# Designing an Antibody Fv Against an Hpt Domain-Containing Protein

The target is an Hpt domain-containing protein from *Hoeflea*.

Target sequence: MANQMMNASKLEELPAEARERIETLRLLFIERSRGHLEQIQELLALRKLPGERGAADADLMTLAHSLVGTAGIFGFQALGEAAFRFENTVREEGYSEAEFASAMADLLDQIKAME

Starting antibody Fv, heavy chain (HC) then light chain (LC), each numbered sequentially: VH: QVQLQESGPGLVKPSETLSLTCTVSGGSITSSDDSWGWIRQPPGKGLEWIGSIDSSGTTNYNPSLKSRVTISVDTSKNQFSLKMNSMTAADTAVYYCARIVEVEIVGRRPRRTSIFVYWGQGTLVTVSS VL: QSALTQPPSVSGAPGQRVAISCTGSSANLGAGNSVHWYQQLPRTAPKLLIYGSKTRLSGVPDRFSGSQSGTSASLVITGLQPEDEADYFCQSYDNSINGGVFGTGTKVTVL

Predicted complex (target, then binder):
């Protein structure tokens, strides 16, 4: 189960209006990240199509990058770390399919855990 | 590049069994979670999915044909096959084999998709006495 | 429902726009299952053109575009060219049969 905000006691120090805004943004992040799961699944299919692997993996890297900087703010540190590892894997020249599969499985597990 | 080639008889007598084989080259039939399928097209008409088999050996068949269709895989020959019993003139068609990319999409709106990515060139099967 | 419904034919002059509709049911397009489009040139096998409702395969001209909403989908060809004359089929996953369902097919004629 994904954690709440990284610092619950710091959140309690904020005015009620600020806490509500942060929770609203957190719920929007969860919704957007679950939408990324759908996009990722489609891109994984695309990479199986002839000549499409490079473009698919570039788009997957872009999706992972969008998660790296913000997941930790909303208490999803492991998601941000999995996204960072995946991004770095695909960025290196000559990554193997085994390296891709391992990093992608970790990323997908973290997205699914956001329930 | 993955290529598929159908082989089998072009003429089948009524009531007999059609047997077709699809040979896969440029890739392994067992190397992914892909599915492998058969589609037919009567002359001048549309496409009809016959059935498919996935990497686990699970088959799915078009309900209209299910009682007389069997799809199987021979991994040692990198082939999959179609058997269709009790052929009639209505079964005259071009038969295609295909590689199918299957995706289960989980999330807000769970859904499934099947994409027929690679097709064989097709083989005409005529049912005539 | 054994097939997705398409018009039997559409036609247009070179440079014009044609649209091909594809209508399904609650078991396929209505369940949110994506539509894919195939082009079949005379005496050849179908080949994948658009997948995931709107995504063109590499090498497919950008005059081809797809969309999907509800139980319906559409393939639009703008700037129609003579080489676009072919049969076009939509296809989706059907939850009731656990497999693919194809459209009835549309012949595009370039006048």
């Amino acid at each position: 189960m994904a954690n709440q905000m990284m610092n619950a006691s710091k959140l309690e120090e904020l005015p009620a209006e600020a806490r509500e805004r942060i929770e609203t943004l957190r719920l929007l992040f969860i919704e957007r990240s679950r939408g990324h799961l759908e996009q990722i699944q489609e891109l994984l299919a695309l990479r199986k199509l002839p000549g499409e692997r490079g473009a698919a993996d570039a788009d997957l890297m872009t999706l992972a990058h969008s998660l790296v900087g913000t997941a930790g703010i909303f208490g999803f540190q492991a998601l941000g770390e999995a996204a960072f590892r995946f991004e770095n894997t695909v960025r290196e020249e000559g990554y193997s399919e085994a390296e891709f599969a391992s990093a992608m499985a970790d990323l997908l597990d973290q997205i699914k855990a956001m329930e | 590049q993955v290529q598929l080639q159908e082989s089998g008889p072009g003429l089948v007598k009524p009531s007999e069994t059609l047997s077709l084989t699809c040979t896969v080259s440029g890739g392994s039939i067992t190397s992914s979670d892909d599915s492998w399928g058969w589609i037919r097209q009567p002359p001048g008409k549309g496409l009809e999915w016959i059935g498919s088999i996935d990497s686990s050996g699970t088959t799915n068949y078009n309900p209209s044909l299910k009682s007389r269709v069997t799809i199987s895989v021979d991994t040692s020959k990198n082939q999959f096959s179609l058997k269709m019993n009790s052929m009639t003139a209505a079964d005259t068609a071009v038969y295609y084999c295909a590689r199918i990319v299957e995706v289960e999409i989980v999330g807000r709106r769970p859904r499934r998709t099947s994409i027929f990515v690679y097709w064989g060139q097709g083989t005409l099967v005529t049912v005539s006495s | 429902q054994s097939a997705l419904t398409q018009p039997p034919s559409v036609s247009g002059a070179p440079g014009q726009r044609v649209a091909i509709s594809c209508t399904g049911s609650s078991a396929n397009l209505g369940a949110g299952n994506s539509v894919h489009w195939y082009q079949q040139l005379p005496r050849t096998a179908p080949k994948l053109l658009i997948y995931g409702s709107k995504t063109r395969l590499s090498g497919v001209p950008d005059r081809f575009s797809g969309s999907q909403s509800g139980t319906s989908a559409s393939l639009v060809i703008t700037g129609l060219q003579p080489e676009d004359e072919a049969d076009y089929f939509c296809q989706s996953y059907d939850n009731s049969i656990n497999g693919g369902v194809f459209g009835t097919g549309t012949k595009v004629t370039v006048l």

All structures here are computed, and every change in binding is a prediction, not a measurement.

## Candidate 1: HC Tyr118 to Lys, LC Ser34 to Glu

This candidate changes HC Tyr118 to Lys in CDR-H3 and LC Ser34 to Glu in CDR-L1. Together the changes are predicted to weaken binding, so the starting design remains the running best. Neither the start nor the candidate is placed reliably on the target, so there are no contacts to explain the result. All that can be said is that an aromatic ring gives way to a flexible positive chain, and a small hydroxyl to a negative one.

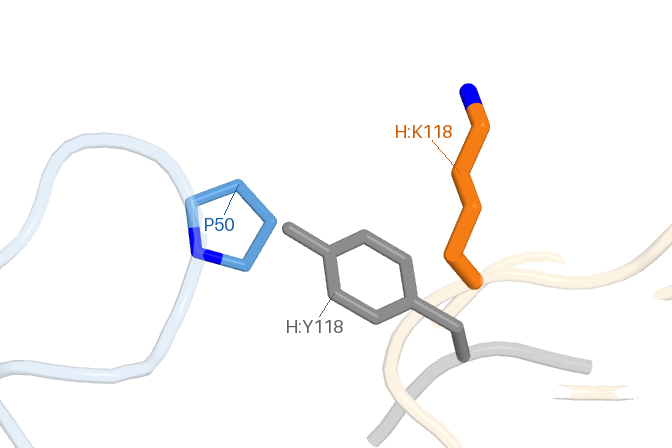
Close-up of HC Tyr118 to Lys near target Pro50, with the old side chain in gray, the new one in orange and the target's residues in blue. Throughout, dashed lines are the polar contacts of just the one model drawn; a bond that most other predictions lack is treated as absent in the text.

## Candidate 2: LC Tyr51 to Asn

LC Tyr51, a framework residue beside CDR-L2, becomes Asn. Predicted affinity rises, and the candidate becomes the running best. Asn51 now rests against target Leu49 in the model. The earlier pose is too uncertain to show what Tyr51 was doing, so the contacts do not explain why a smaller, polar side chain should help next to a leucine.

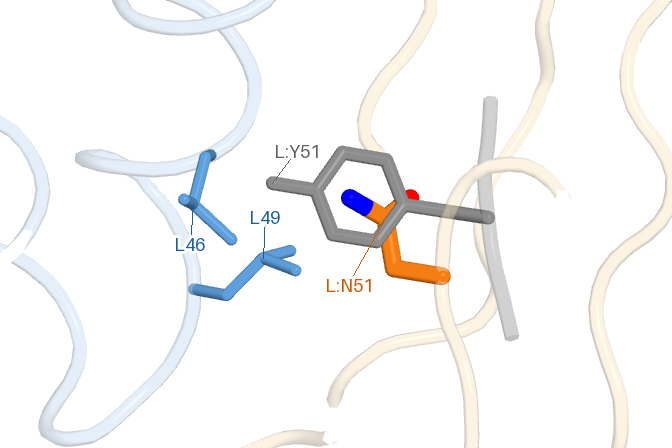
Close-up of LC Tyr51 to Asn, with target Leu46 and Leu49.

## Candidate 3: HC Ile105 to Leu, HC Gly107 to Ser

Both changes fall in CDR-H3: Ile105 to Leu and Gly107 to Ser. The pair is predicted to be strongly deleterious, and the running best stands. There, Ile105 lies against target Glu38, Gln41 and Glu42, while Gly107 makes only slight contact with Glu38. The candidate has no reliable pose. Leu is as large and greasy as Ile but branches at a different point, so shape may matter here, though Ser107 could share the blame.

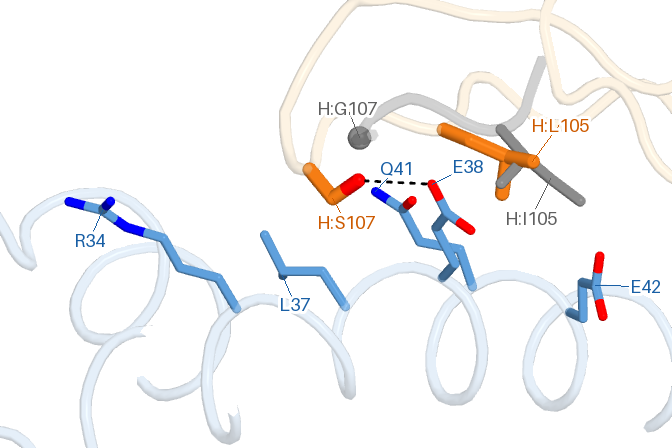
Close-up of HC Ile105 to Leu and HC Gly107 to Ser, with target Glu38, Gln41 and Glu42 among the residues drawn.

## Candidate 4: HC Glu104 to Ala, HC Ile105 to Thr, LC Ser58 to Lys

Two changes are in CDR-H3, Glu104 to Ala and Ile105 to Thr, and one is in CDR-L2, LC Ser58 to Lys. Predicted affinity falls sharply, and the running best is kept. Before the changes, Glu104 grazes target Gln41 and Ile105 covers Glu38, Gln41 and Glu42. LC Ser58 hydrogen-bonds through its side chain to the backbone of Gly51 and to Glu52, and through its own backbone to Glu52. None of this can be read reliably afterward. Thr105 is smaller and more polar than Ile, which probably costs hydrophobic contact, but the three effects cannot be separated.

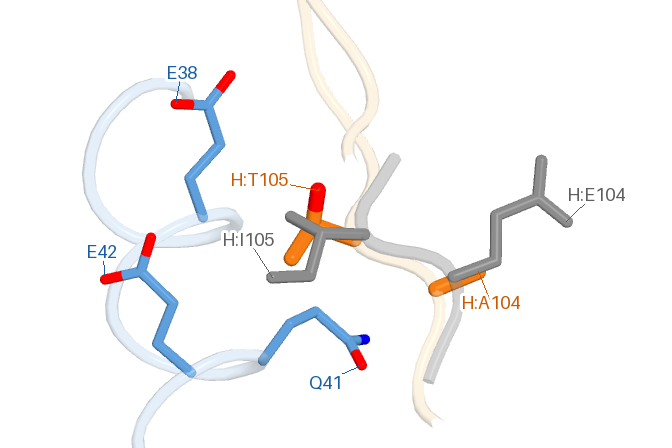
Close-up of HC Ile105 to Thr and HC Glu104 to Ala, with target Glu38, Gln41 and Glu42.

## Candidate 5: LC Ser58 to Asp

LC Ser58 is changed alone, to Asp. The change is predicted to impair binding, and the running best does not move. Ser58 starts with the hydrogen bonds to target Gly51 and Glu52 described above, and the candidate's pose is too uncertain to show any of them. Asp replaces a small, neutral hydroxyl with a larger, negative group near acidic Glu52, a likely source of repulsion.

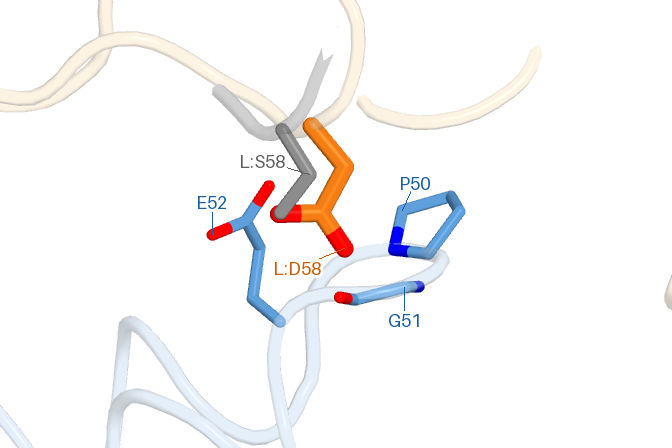
Close-up of LC Ser58 to Asp, laid onto the earlier design's pose, with target Pro50, Gly51 and Glu52.

## Candidate 6: HC Ile105 to Ala, LC Leu57 to Val, LC Ser58 to His

HC Ile105 becomes Ala, and in CDR-L2 LC Leu57 becomes Val and LC Ser58 becomes His. The set is predicted to weaken binding by a wide margin, so the running best carries on. It loses a reliable pose, and with it Ile105's contacts with target Glu38, Gln41 and Glu42, Leu57's contact with Glu52, and Ser58's hydrogen bonds. Ala and Val are both smaller than the residues they replace, so lost hydrophobic surface is a reasonable guess, with no single change to hold responsible.

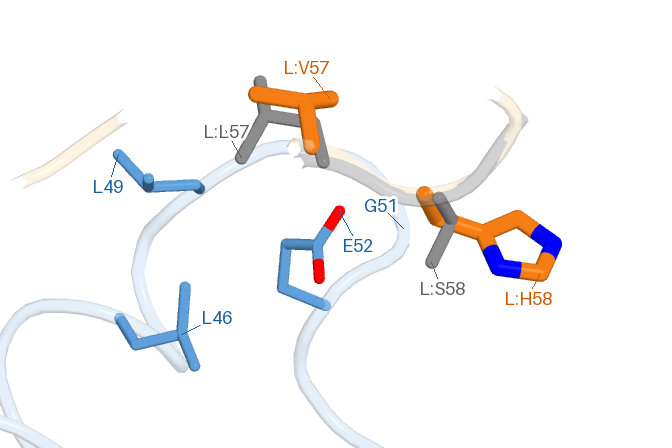
Close-up of LC Ser58 to His and LC Leu57 to Val, laid onto the earlier design's pose, with target Leu46, Leu49, Gly51 and Glu52.

## Candidate 7: HC Asp33 to Ala, HC Tyr118 to Ser

Asp33 in CDR-H1 becomes Ala, and Tyr118 in CDR-H3 becomes Ser. Binding is predicted to be much weaker, and the running best is unchanged. In it, Asp33 has only marginal contact with target Lys48, while Tyr118 sits against Pro50. The candidate's own contacts are unresolved. Ser has no ring to cover the proline, which may explain part of the loss. Lys118, also without a ring, did poorly as well, though again with a partner change.

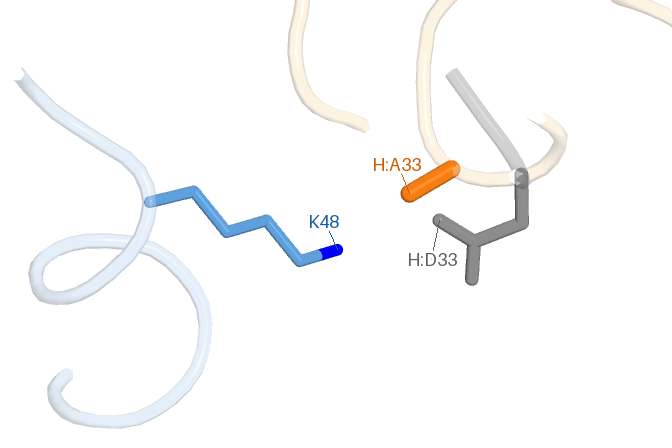
Close-up of HC Asp33 to Ala, with target Lys48.

## Candidate 8: HC Ile105 to Gly, HC Val106 to Gly, HC Arg108 to Ser

Three CDR-H3 residues change: Ile105 and Val106 to Gly, and Arg108 to Ser. Together they are predicted to be severely deleterious, and the running best holds. There, Ile105 covers target Glu38, Gln41 and Glu42, Val106 hydrogen-bonds to Gln41 through its backbone, and Arg108 forms a salt bridge with Glu31 plus a backbone hydrogen bond to Glu38. The new pose is not dependable. Uncharged Ser cannot replace the salt bridge, which probably contributes, alongside whatever the two glycines cost.

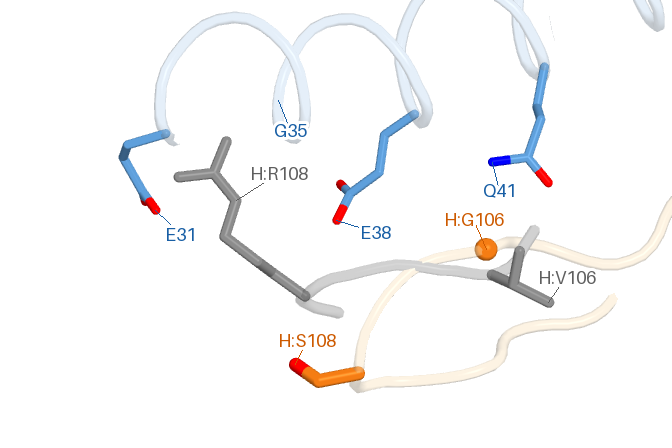
Close-up of HC Arg108 to Ser and HC Val106 to Gly, laid onto the earlier design's pose, with target Glu31, Gly35, Glu38 and Gln41.

## Candidate 9: HC Thr30 to Ser, HC Thr113 to Ile

Thr30 in CDR-H1 becomes Ser, and Thr113 in CDR-H3 becomes Ile. The pair is predicted to strengthen binding, and this candidate becomes the running best. Neither threonine has a steady target contact beforehand. Ser30 still has none, while Ile113 lightly touches target Ala45. Elsewhere, HC Asp34 gains a salt bridge with Lys48 and HC Arg109 loses one with Glu38. Greasy Ile beside Ala45 is a plausible source of the gain, but the pair does not prove it.

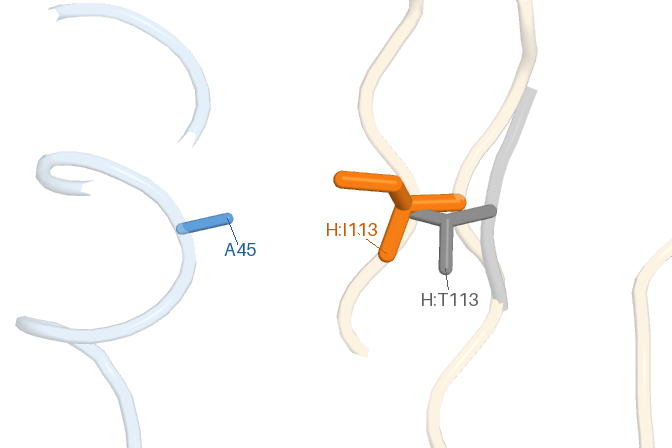
Close-up of HC Thr113 to Ile, with target Ala45.

## Candidate 10: HC Val103 to Thr, HC Val117 to Asp, LC Asn51 to Tyr

In CDR-H3, Val103 becomes Thr and Val117 becomes Asp, while LC Asn51 returns to the Tyr of the starting design. Predicted affinity rises strongly, and this is the new running best. Thr103 stays against target Ala45, and Asp117 stays against Leu49 and Pro50. LC Asn51 touched only Leu49, whereas Tyr51 reaches Leu46, Leu49 and Glu52 and hydrogen-bonds to Glu52.

Around them, HC Val101 gains contact with Leu49 and LC Leu48 loses it. LC Ser58 now rests against Gly51, giving up its side-chain hydrogen bonds but keeping the backbone one to Glu52. The larger, aromatic Tyr51 is the clearest visible gain, yet credit belongs to the set.

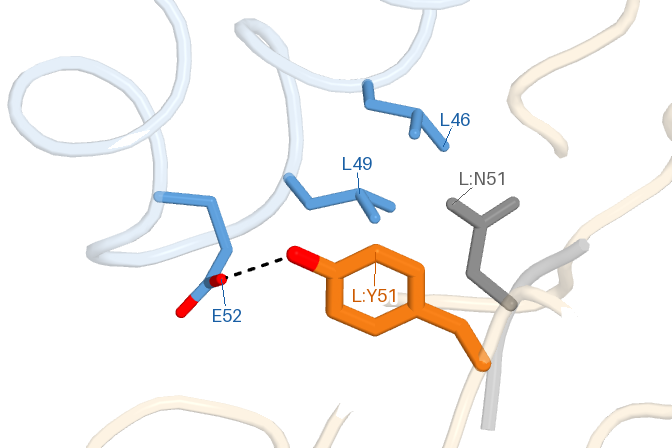
Close-up of LC Asn51 to Tyr, with target Leu46, Leu49 and Glu52.

## Candidate 11: HC Arg99 to Gly, HC Arg109 to Lys

Two CDR-H3 arginines change, Arg99 to Gly and Arg109 to Lys. The pair is predicted to impair binding badly, leaving the running best in place. In that design, Arg99's side chain hydrogen-bonds to the backbone of target Lys48, and Arg109 hydrogen-bonds to Glu38 through its own backbone. The candidate is not confidently placed. Gly has no side chain with which to make Arg99's bond, a likely part of the loss; the contribution of Lys109 is unclear.

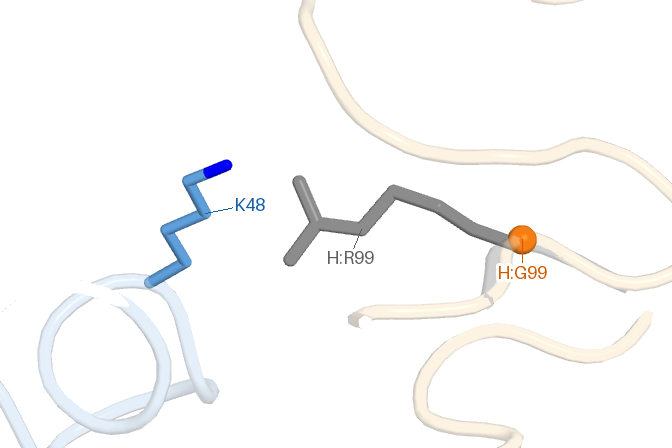
Close-up of HC Arg99 to Gly, laid onto the earlier design's pose, with target Lys48.

## Candidate 12: HC Ile113 to Thr

HC Ile113 alone goes back to Thr. This single change is predicted to be highly deleterious, and the running best remains. Ile113 lies against target Glu42 there, while the Thr version has no trustworthy pose. Thr is smaller and more polar, so it probably offers less hydrophobic contact. With no partner change, the predicted loss can be assigned to this position.

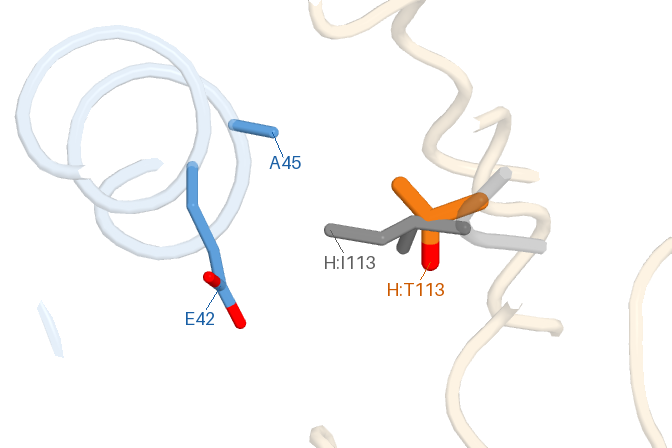
Close-up of HC Ile113 to Thr, with target Glu42 and Ala45.

## Candidate 13: HC Arg109 to Gly, HC Asp117 to Val

Arg109 becomes Gly, and Asp117 goes back to Val. Predicted affinity drops heavily, so the running best survives. Gly109 loses the backbone hydrogen bond to target Glu38, perhaps because glycine makes the loop more flexible. Val117 still touches Leu49 and Pro50, just as Asp117 does, so its contacts explain little. Elsewhere, HC Ile113 gains Ala45 and LC Ser58 regains its side-chain hydrogen bonds to Gly51 and Glu52 but loses its packing against Gly51. HC Arg99 loses its bond to Lys48.

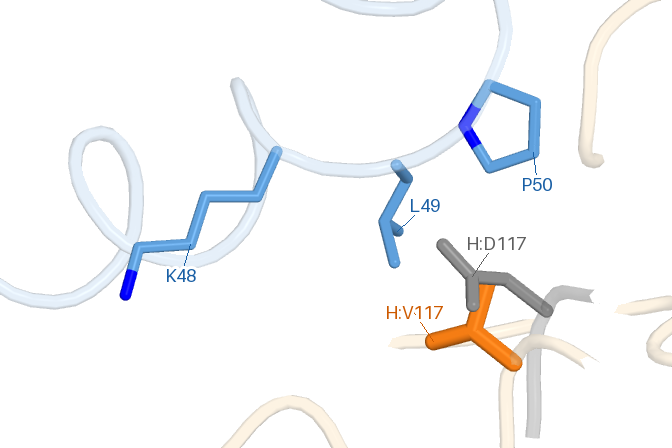
Close-up of HC Asp117 to Val, with target Lys48, Leu49 and Pro50.

## Candidate 14: HC Asp34 to Gln, HC Val106 to Arg, HC Arg109 to Met

Asp34 in CDR-H1 becomes Gln; in CDR-H3, Val106 becomes Arg and Arg109 becomes Met. The combination is predicted to weaken binding, and the running best stays. Asp34's salt bridge with target Lys48 shrinks to a faint touch from Gln34, as expected when a negative charge is removed. Arg106 keeps the backbone hydrogen bond to Gln41, but Met109 loses the one to Glu38. HC Arg111 also loses its salt bridge with Glu38, while HC Ser32 gains a backbone hydrogen bond to Lys48.

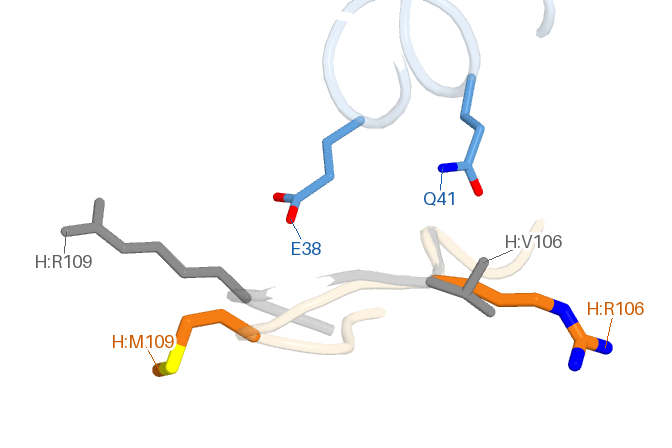
Close-up of HC Val106 to Arg and HC Arg109 to Met, with target Glu38 and Gln41.

## Candidate 15: HC Glu104 to Asp, HC Ile105 to Val, HC Arg111 to Thr

Three CDR-H3 residues change: Glu104 to Asp, Ile105 to Val and Arg111 to Thr. The set is predicted to be strongly deleterious and is not carried forward. In the running best, Glu104 brushes target Gln41, Ile105 covers Glu38, Gln41 and Glu42, and Arg111 forms salt bridges with Glu38 and Glu42. The candidate's pose is unreliable. Thr111 has no charge to offer the two glutamates, a probable cost, but shortened Asp104 and Val105 may add to it.

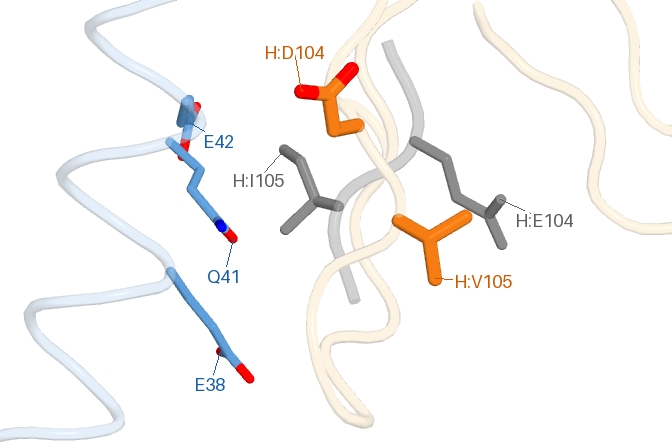
Close-up of HC Ile105 to Val and HC Glu104 to Asp, with target Glu38, Gln41 and Glu42.

## The final design

The overall best is candidate 10, predicted to bind far better than the start, through an interface modelled with moderate confidence. It differs from the start by HC Thr30 to Ser, Val103 to Thr, Thr113 to Ile and Val117 to Asp; LC residue 51 is Tyr again.

Final sequence: VH: QVQLQESGPGLVKPSETLSLTCTVSGGSISSSDDSWGWIRQPPGKGLEWIGSIDSSGTTNYNPSLKSRVTISVDTSKNQFSLKMNSMTAADTAVYYCARIVETEIVGRRPRRISIFDYWGQGTLVTVSS VL: QSALTQPPSVSGAPGQRVAISCTGSSANLGAGNSVHWYQQLPRTAPKLLIYGSKTRLSGVPDRFSGSQSGTSASLVITGLQPEDEADYFCQSYDNSINGGVFGTGTKVTVL

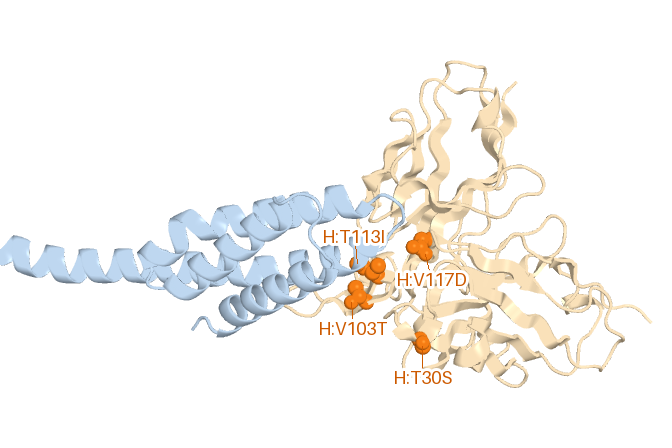
The whole final complex, with the target in pale blue, the binder in pale orange and the side chains that differ from the start as orange spheres.

## What this target wants from a binder

CDR-H3 carries most of the modelled interface, and the predictions favor a hydrophobic residue at its center. At HC 105, Ile is kept: Leu, Thr, Ala, Gly and Val all appear in much weaker candidates, though always with other changes. At HC 113, the case for Ile over Thr is firmer, because one candidate tests it alone.

The target's acidic residues, Glu31, Glu38 and Glu42, suit positive side chains. Arg at HC 108 and 111 supplies them, and replacing either with a small, uncharged residue coincides with a large predicted loss. Lys48 suits the opposite charge, provided by HC Asp34, while its backbone is met by HC Arg99. HC Arg109 contributes through its backbone, and Lys, Gly and Met there all come in weaker sets.

Near Leu49 and Pro50, the predictions favor an aromatic Tyr at HC 118. Asp at HC 117 belongs to the best set, but its contacts do not show why. LC 51 depends on context: Asn is predicted to be better than Tyr in the starting design, yet Tyr is part of the strongest combination.

At LC 58, beside Gly51 and Glu52, small, neutral Ser is favored. Asp is predicted to be worse on its own, and Lys and His appear only in weaker sets. The main things to avoid are trimming or reshaping Ile105, making Ile113 polar, removing the arginines that face the glutamates, and placing a negative charge at LC 58.